# Antibody Fv replacements against a Bacteroidales acyl carrier protein

The target is an acyl carrier protein from Bacteroidales.

Target sequence: MTNIEKYNQIFAETLNLGLDEVKDAKFKETPLWDSVGHMTLVAALEDAFDVLLEAEDLMAIRSYQGGIDILSKNYEIEF

Starting Fv, heavy chain (HC) and light chain (LC), each numbered sequentially: VH: QVQLQQSGPDVVRPGVSVKISCKGSGYTFTIKDMHWVKQSHAKSLEWIGVIDPEDGKTKYNQKFKGKAAITVDKSSSTAYLELARLTSEDSAIYYCASRRKHIKLGYWGQGTSVTVSS VL: DIVLTQSPATLSVTPGDSVSLSCRASQTVEMILHWYQQKSHESPRLLIKYAFMSISGIPSRFSGSGSGTDFTLSINSVETEDFGMYFCQQAFSLPLTFGAGTKLELK

Predicted structure:
Amino acid sequence: MTNIEKYNQIFAETLNLGLDEVKDAKFKETPLWDSVGHMTLVAALEDAFDVLLEAEDLMAIRSYQGGIDILSKNYEIEF
Amino acid sequence: QVQLQQSGPDVVRPGVSVKISCKGSGYTFTIKDMHWVKQSHAKSLEWIGVIDPEDGKTKYNQKFKGKAAITVDKSSSTAYLELARLTSEDSAIYYCASRRKHIKLGYWGQGTSVTVSS
Amino acid sequence: DIVLTQSPATLSVTPGDSVSLSCRASQTVEMILHWYQQKSHESPRLLIKYAFMSISGIPSRFSGSGSGTDFTLSINSVETEDFGMYFCQQAFSLPLTFGAGTKLELK
């Protein structure tokens, strides 16, 4: 699977979204993206991309695009 | 599987130094930060510091600056903790610990007992 | 430094009892709080990560909850193998810090 496909699948599964809905996901707006959903999502991203997010980065992921930005800028993941 | 094998127990006199080793195996040594943790007789756990084995850069708990020195030897996949000017307060079990995926203290060595006696 | 306060210091129980262990942080650690078990003469073992997430190989009777400053480790139907020390540990900021531990012992 490509990195973007892994990313999309994690968002879809964790947040119970269709793949066509993931791009609009936002923290505390998407129903399942509450604090518990957030930590589940982050842990799944860390496992899938073999990264260890610093607390600042972990807390800064607030949207679908925000996660791509953090992973690419700070953790060298290419999408 | 990740294994962290520590050196055996040390009984030493006050005022000298001791150097504890932690050999990592079952992974690429340079990709995982190595931490050191002290456990005193009161069972309290204190984080000493961490080293990046790739470049040797360290971060220390301020409490242990001047007491502890963390180093690595990449060729032997071994991290070291040196404790200086030992007193009875330094008597403890010392653990090395490495990252397990996203958990900083995920894998632990078996511990090394240091006893400072007169 | 973030101080973690565990209570009670000791829990004396009979196997089959269910218990809750408390960990309170002096400031928010969000959910970046982990639980470790340490049996006599052993090194610590990771039980729960990120306040609530299970670890492969850990019995399902262990569960965690909480966020911010107040955290709980729960053990449903304690077994004799569960006796020992339990520590919470935060990884929100350096220095990494631990609670003083709760001792789980046979009544």

All structures and effects here are computed predictions, and real binding may differ.

## The LC side of the interface

The first candidate combines LC K49R, in the framework, with LC Y50L in CDR-L2. Neither original residue has contacts to assign, because the starting design has no reliable placement on the target. The modelled interface deteriorates. The placement remains uncertain, so contacts cannot explain the drop, and the start stays the running best.

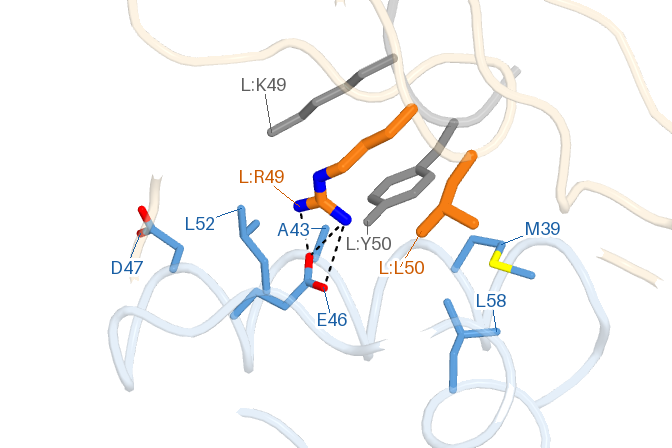
LC K49R and Y50L near target M39, A43, E46 and D47, with old side chains gray, new ones orange and target residues blue. Throughout, dashed lines are the polar contacts of just the one model drawn; the text follows the consensus of the predictions, so the two can differ.

Next comes LC A91R in CDR-L3, where the alanine likewise has no known partner. The modelled interface improves greatly, making this the running best. The Fv now takes a defined position, with LC R91 hydrogen bonding to the backbone of target loop residue L53. Arginine's long reach and hydrogen bond donors probably supply an anchor that alanine's methyl group cannot.

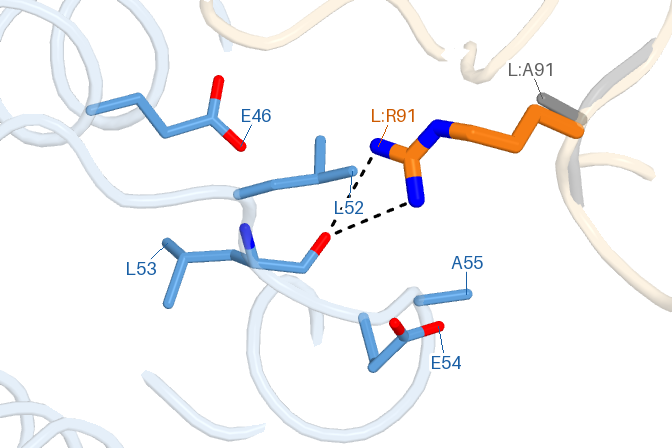
LC A91R with target E46, L52, L53, E54 and A55.

LC R91E is then paired with LC F92Y. The arginine holds that backbone bond, while the phenylalanine rests against target helix residues A55 and M59. A large deterioration of the modelled interface follows, and the docking becomes uncertain again. Glutamate cannot donate the bond and brings negative charge to an acidic target, though the added tyrosine hydroxyl could also matter.

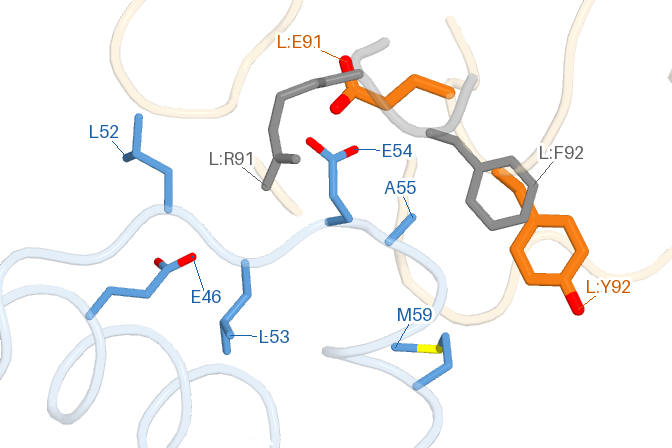
LC R91E and F92Y with target L53, E54, A55 and M59.

Another candidate alters the same positions, with LC R91K at the bond to target L53 and LC F92L at the contact with target A55 and M59. The modelled interface deteriorates sharply, leaving no dependable pose. Lysine keeps the charge but is shorter and lacks arginine's flat, branched tip, so charge alone may be insufficient. This pair cannot separate that effect from the leucine's.

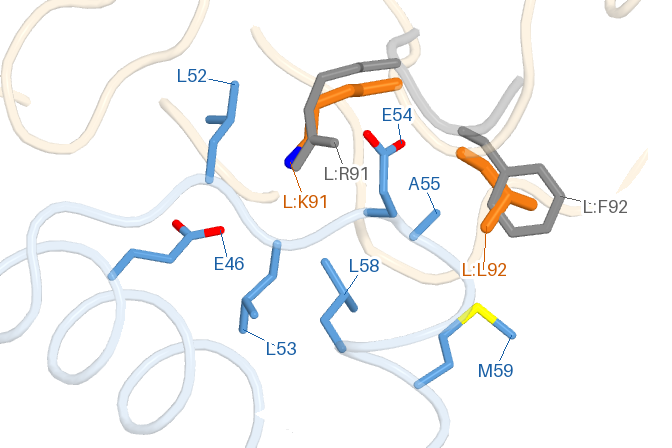
LC R91K and F92L with target L53, A55, L58 and M59.

LC Y50M replaces a tyrosine that lies against target M39, A43, E46 and L58, all in helices, and hydrogen bonds to E46. On its own, this makes the modelled interface deteriorate badly. The Fv loses its defined position. Methionine is hydrophobic, but it probably cannot stand in for a broad, rigid ring carrying a hydroxyl.

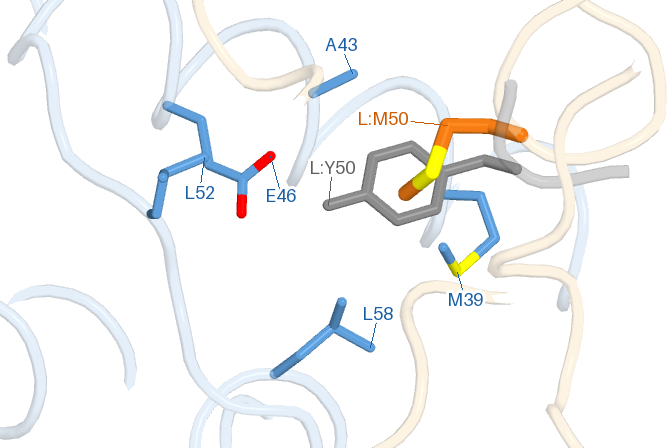
LC Y50M with target M39, A43, E46, L52 and L58.

## CDR-H3 and CDR-L2

The next candidate joins HC R100L in CDR-H3 to LC M53I in CDR-L2. The arginine has no consistent target partner, whereas the methionine sits against target M39, T40 and A43. The modelled interface improves, and both replacements enter the running best.

HC L100 also lacks a consistent partner, and LC I53 only grazes the methionine's former neighbours. Elsewhere, LC K49 gains a salt bridge with target D47. A small adjustment in how the Fv sits might account for the gain, but neither replacement can be credited individually.

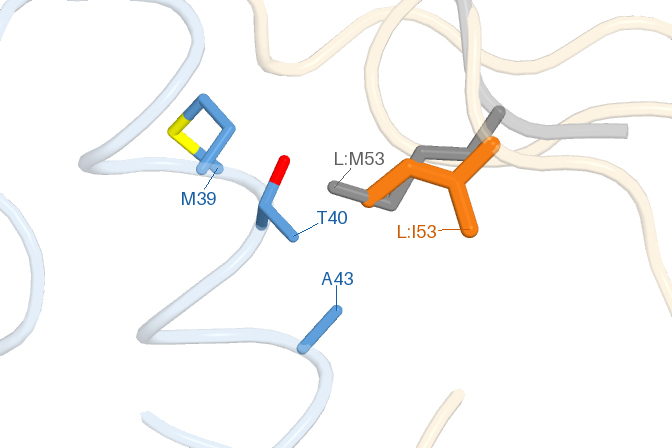
LC M53I with target M39, T40 and A43.

HC R99G and LC F52D act on separate hydrophobic spots: the arginine leans on target L52, and the phenylalanine covers target V36 and M39. Together they cause the modelled interface to deteriorate severely. No trustworthy pose remains. Glycine removes a side chain and may loosen CDR-H3, while aspartate puts a charge against nonpolar surface, so either could be responsible.

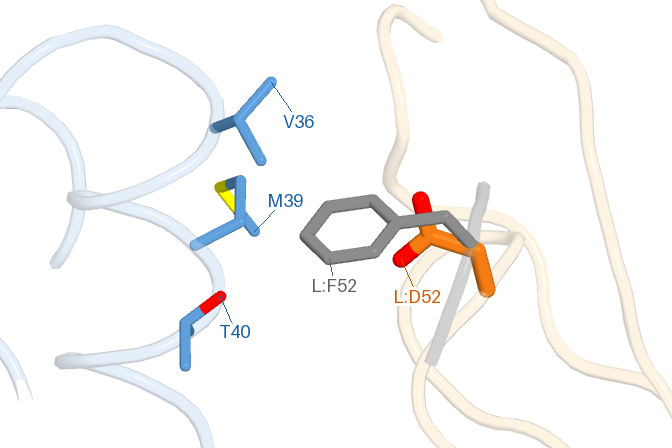
LC F52D with target V36, M39 and T40.

HC K104L changes a CDR-H3 lysine that contacts target L52 and forms a salt bridge with target E54. Here the modelled interface improves, and the leucine is carried into the running best. The salt bridge is gone, but the contact with target L52 persists. A branched hydrophobic side chain likely suits that leucine better, and an exposed salt bridge can be worth little when water competes for both charges.

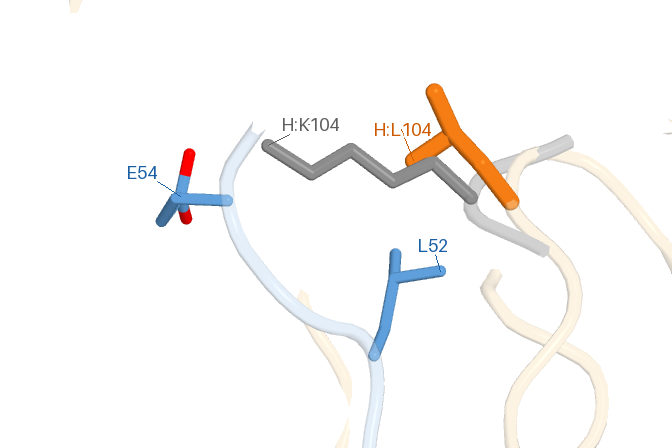
HC K104L with target L52 and E54.

## Around the target's D50–E54 loop

In the running best, LC R91 lies against target L52 as well as bonding to the L53 backbone. LC R91Y puts an aromatic ring there. The result is a large deterioration in the modelled interface. The tyrosine hydrogen bonds to target E54 instead, and both earlier contacts disappear. The particular backbone bond and the accompanying packing seem to matter more than simply having a hydrogen bond nearby.

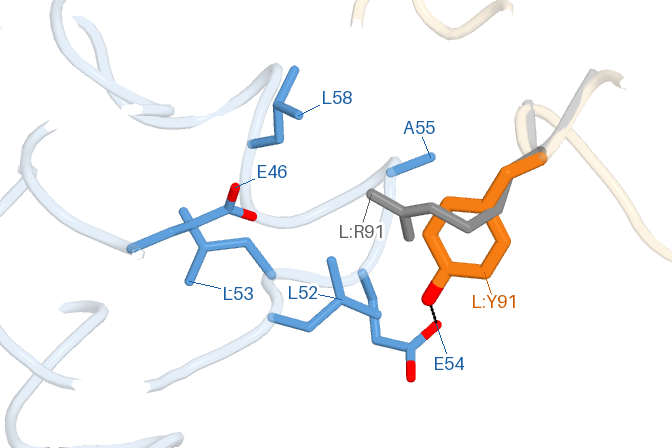
LC R91Y with target E46, L52, L53, E54 and A55.

HC L104A shortens the leucine touching target L52, and in the same candidate LC Y50E replaces the tyrosine that spans target M39, A43, E46 and L58 and bonds to E46. The modelled interface deteriorates steeply, and the Fv's position can no longer be trusted. Both replacements remove nonpolar surface, and the glutamate would probably also repel target E46.

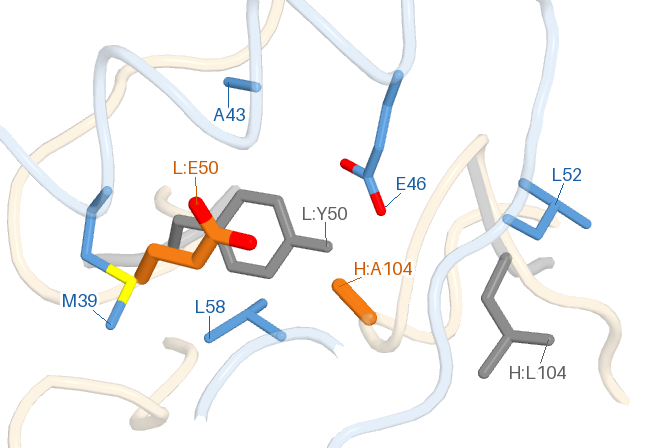
HC L104A and LC Y50E with target M39, A43, E46, L52 and L58.

Taken alone, HC L104A tests just the contact with target L52. The modelled interface deteriorates, though less drastically than with the pair. Alanine only brushes target L52, which suggests that this position needs enough hydrophobic bulk to reach it. The milder loss also implicates LC Y50E in the previous result.

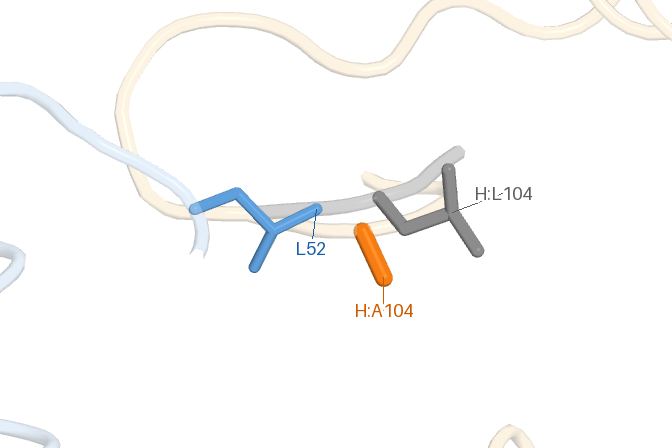
HC L104A with target L52.

Two CDR-H3 replacements follow: HC R99L, at the arginine beside target L52, and HC H102R, at a histidine resting on target E46 and D47. With these, the modelled interface deteriorates.

HC L99 still meets target L52. HC R102 contacts target D47 and hydrogen bonds to its backbone, but no longer lies against E46. Meanwhile, HC K32 gains a salt bridge and a backbone hydrogen bond with target D50. The new polar contacts apparently fail to make up for a disturbed fit, and which replacement costs more is unresolved.

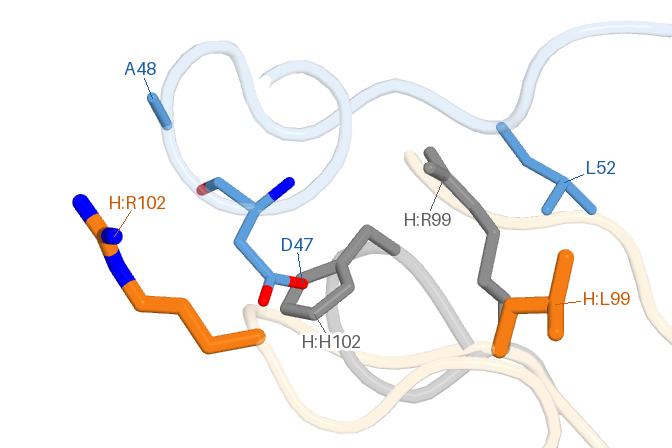
HC R99L and H102R with target D47, A48 and L52, with the old binder laid onto the new pose.

HC H102F changes only the histidine on target E46 and D47, and the modelled interface deteriorates. Phenylalanine touches the same residues, so the contacts do not explain the loss. A smaller, more polar ring may simply be more comfortable beside these carboxylates.

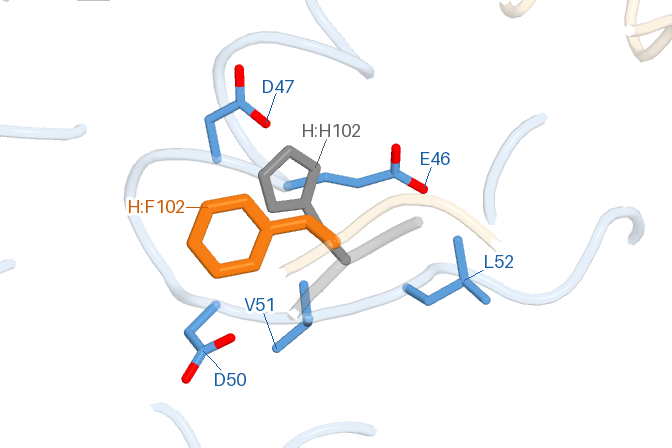
HC H102F with target E46, D47, D50, V51 and L52.

## Rings facing the target helices

LC Y50H comes together with LC F92N. The tyrosine covers target M39, A43, E46 and L58 and bonds to E46, while the phenylalanine now contacts just target M59. For this candidate the modelled interface deteriorates heavily.

LC H50 keeps the hydrogen bond to target E46, but its packing shrinks to M39. LC N92 only skims target A55 and M59, and LC I53 settles against target A43. Lost hydrophobic coverage is the likely cost, although it cannot be divided between the replacements. Keeping the E46 bond is not enough to rescue the pair.

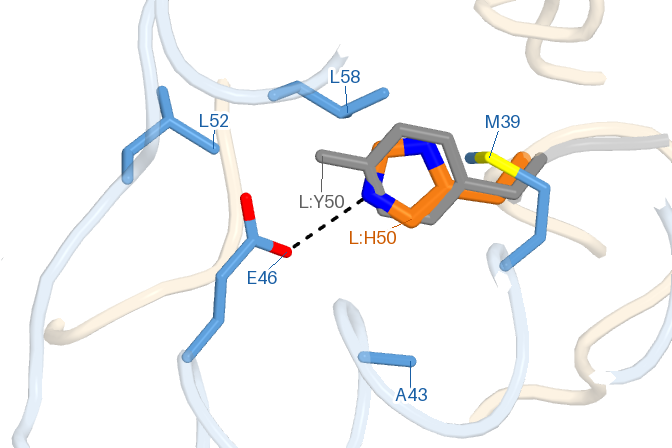
LC Y50H with target M39, A43, E46, L52 and L58.

LC F92L, by itself, replaces the ring touching target M59. The modelled interface is essentially unchanged, and the running best keeps its phenylalanine. Leucine maintains the contact, so a sizeable nonpolar side chain appears sufficient. This also points to lysine as the main problem in the LC R91K and F92L candidate, though that was built on an earlier design.

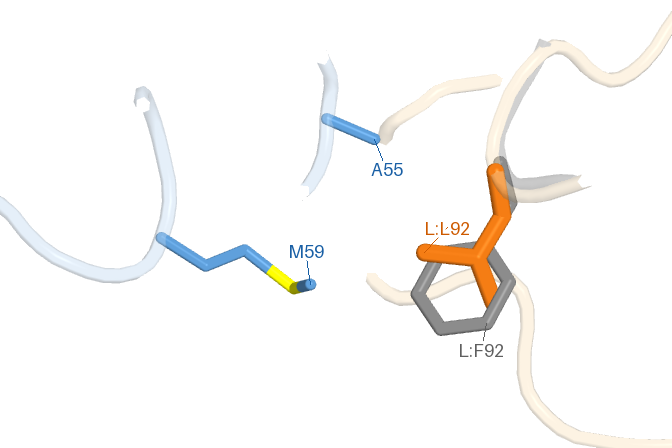
LC F92L with target A55 and M59.

HC H102Y puts tyrosine in place of the histidine against target E46 and D47. The modelled interface deteriorates. As with phenylalanine, the partners stay the same and offer no clear explanation. The hydroxyl gains no hydrogen bond to the target, and ring size or shape may be what favors histidine.

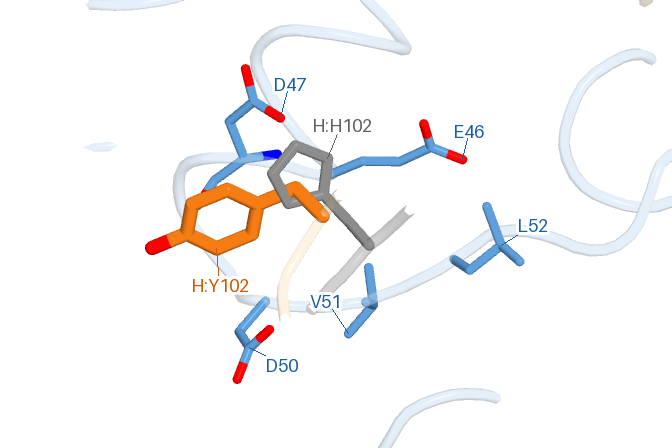
HC H102Y with target E46, D47, D50, V51 and L52.

## The whole interface

The best design overall carries LC A91R, LC M53I, HC R100L and HC K104L. Its modelled interface is greatly improved over the start and is predicted with confidence.

Final sequence: VH: QVQLQQSGPDVVRPGVSVKISCKGSGYTFTIKDMHWVKQSHAKSLEWIGVIDPEDGKTKYNQKFKGKAAITVDKSSSTAYLELARLTSEDSAIYYCASRLKHILLGYWGQGTSVTVSS VL: DIVLTQSPATLSVTPGDSVSLSCRASQTVEMILHWYQQKSHESPRLLIKYAFISISGIPSRFSGSGSGTDFTLSINSVETEDFGMYFCQQRFSLPLTFGAGTKLELK

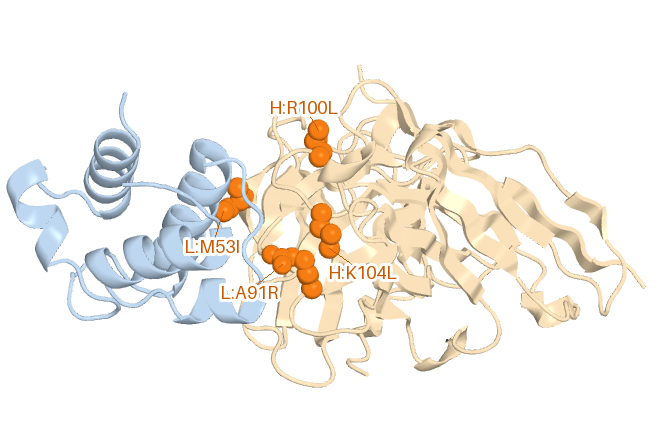
The whole final complex, with the target pale blue, the binder pale orange and side chains that differ from the start as orange spheres.

## What this target wants from a binder

The predictions favor arginine at LC 91, reaching the backbone of target L53 and lying against L52. They also favor tyrosine at LC 50, combining broad coverage of target M39, A43 and L58 with a hydrogen bond to E46. Every candidate that replaces either residue fares worse.

Around those anchors, the preference is largely for nonpolar contact. Leucine at HC 104 suits target L52 better than lysine or alanine does, and either phenylalanine or leucine at LC 92 serves for target M59. Beside target E46 and D47, histidine is preferred at HC 102 over larger aromatic rings.

HC R99 on target L52 and LC F52 on target V36 and M39 look worth keeping, though they are only changed in pairs. Other contacts go untested: HC K101 with target D50, LC E30 with target M59, LC M31 with target S35 and M39, and LC I32 with target A55 and L58.

The predictions argue against acidic replacements at these contact sites, against trimming side chains that cover hydrophobic patches, and against assuming that an extra salt bridge or hydrogen bond will compensate for poorer packing.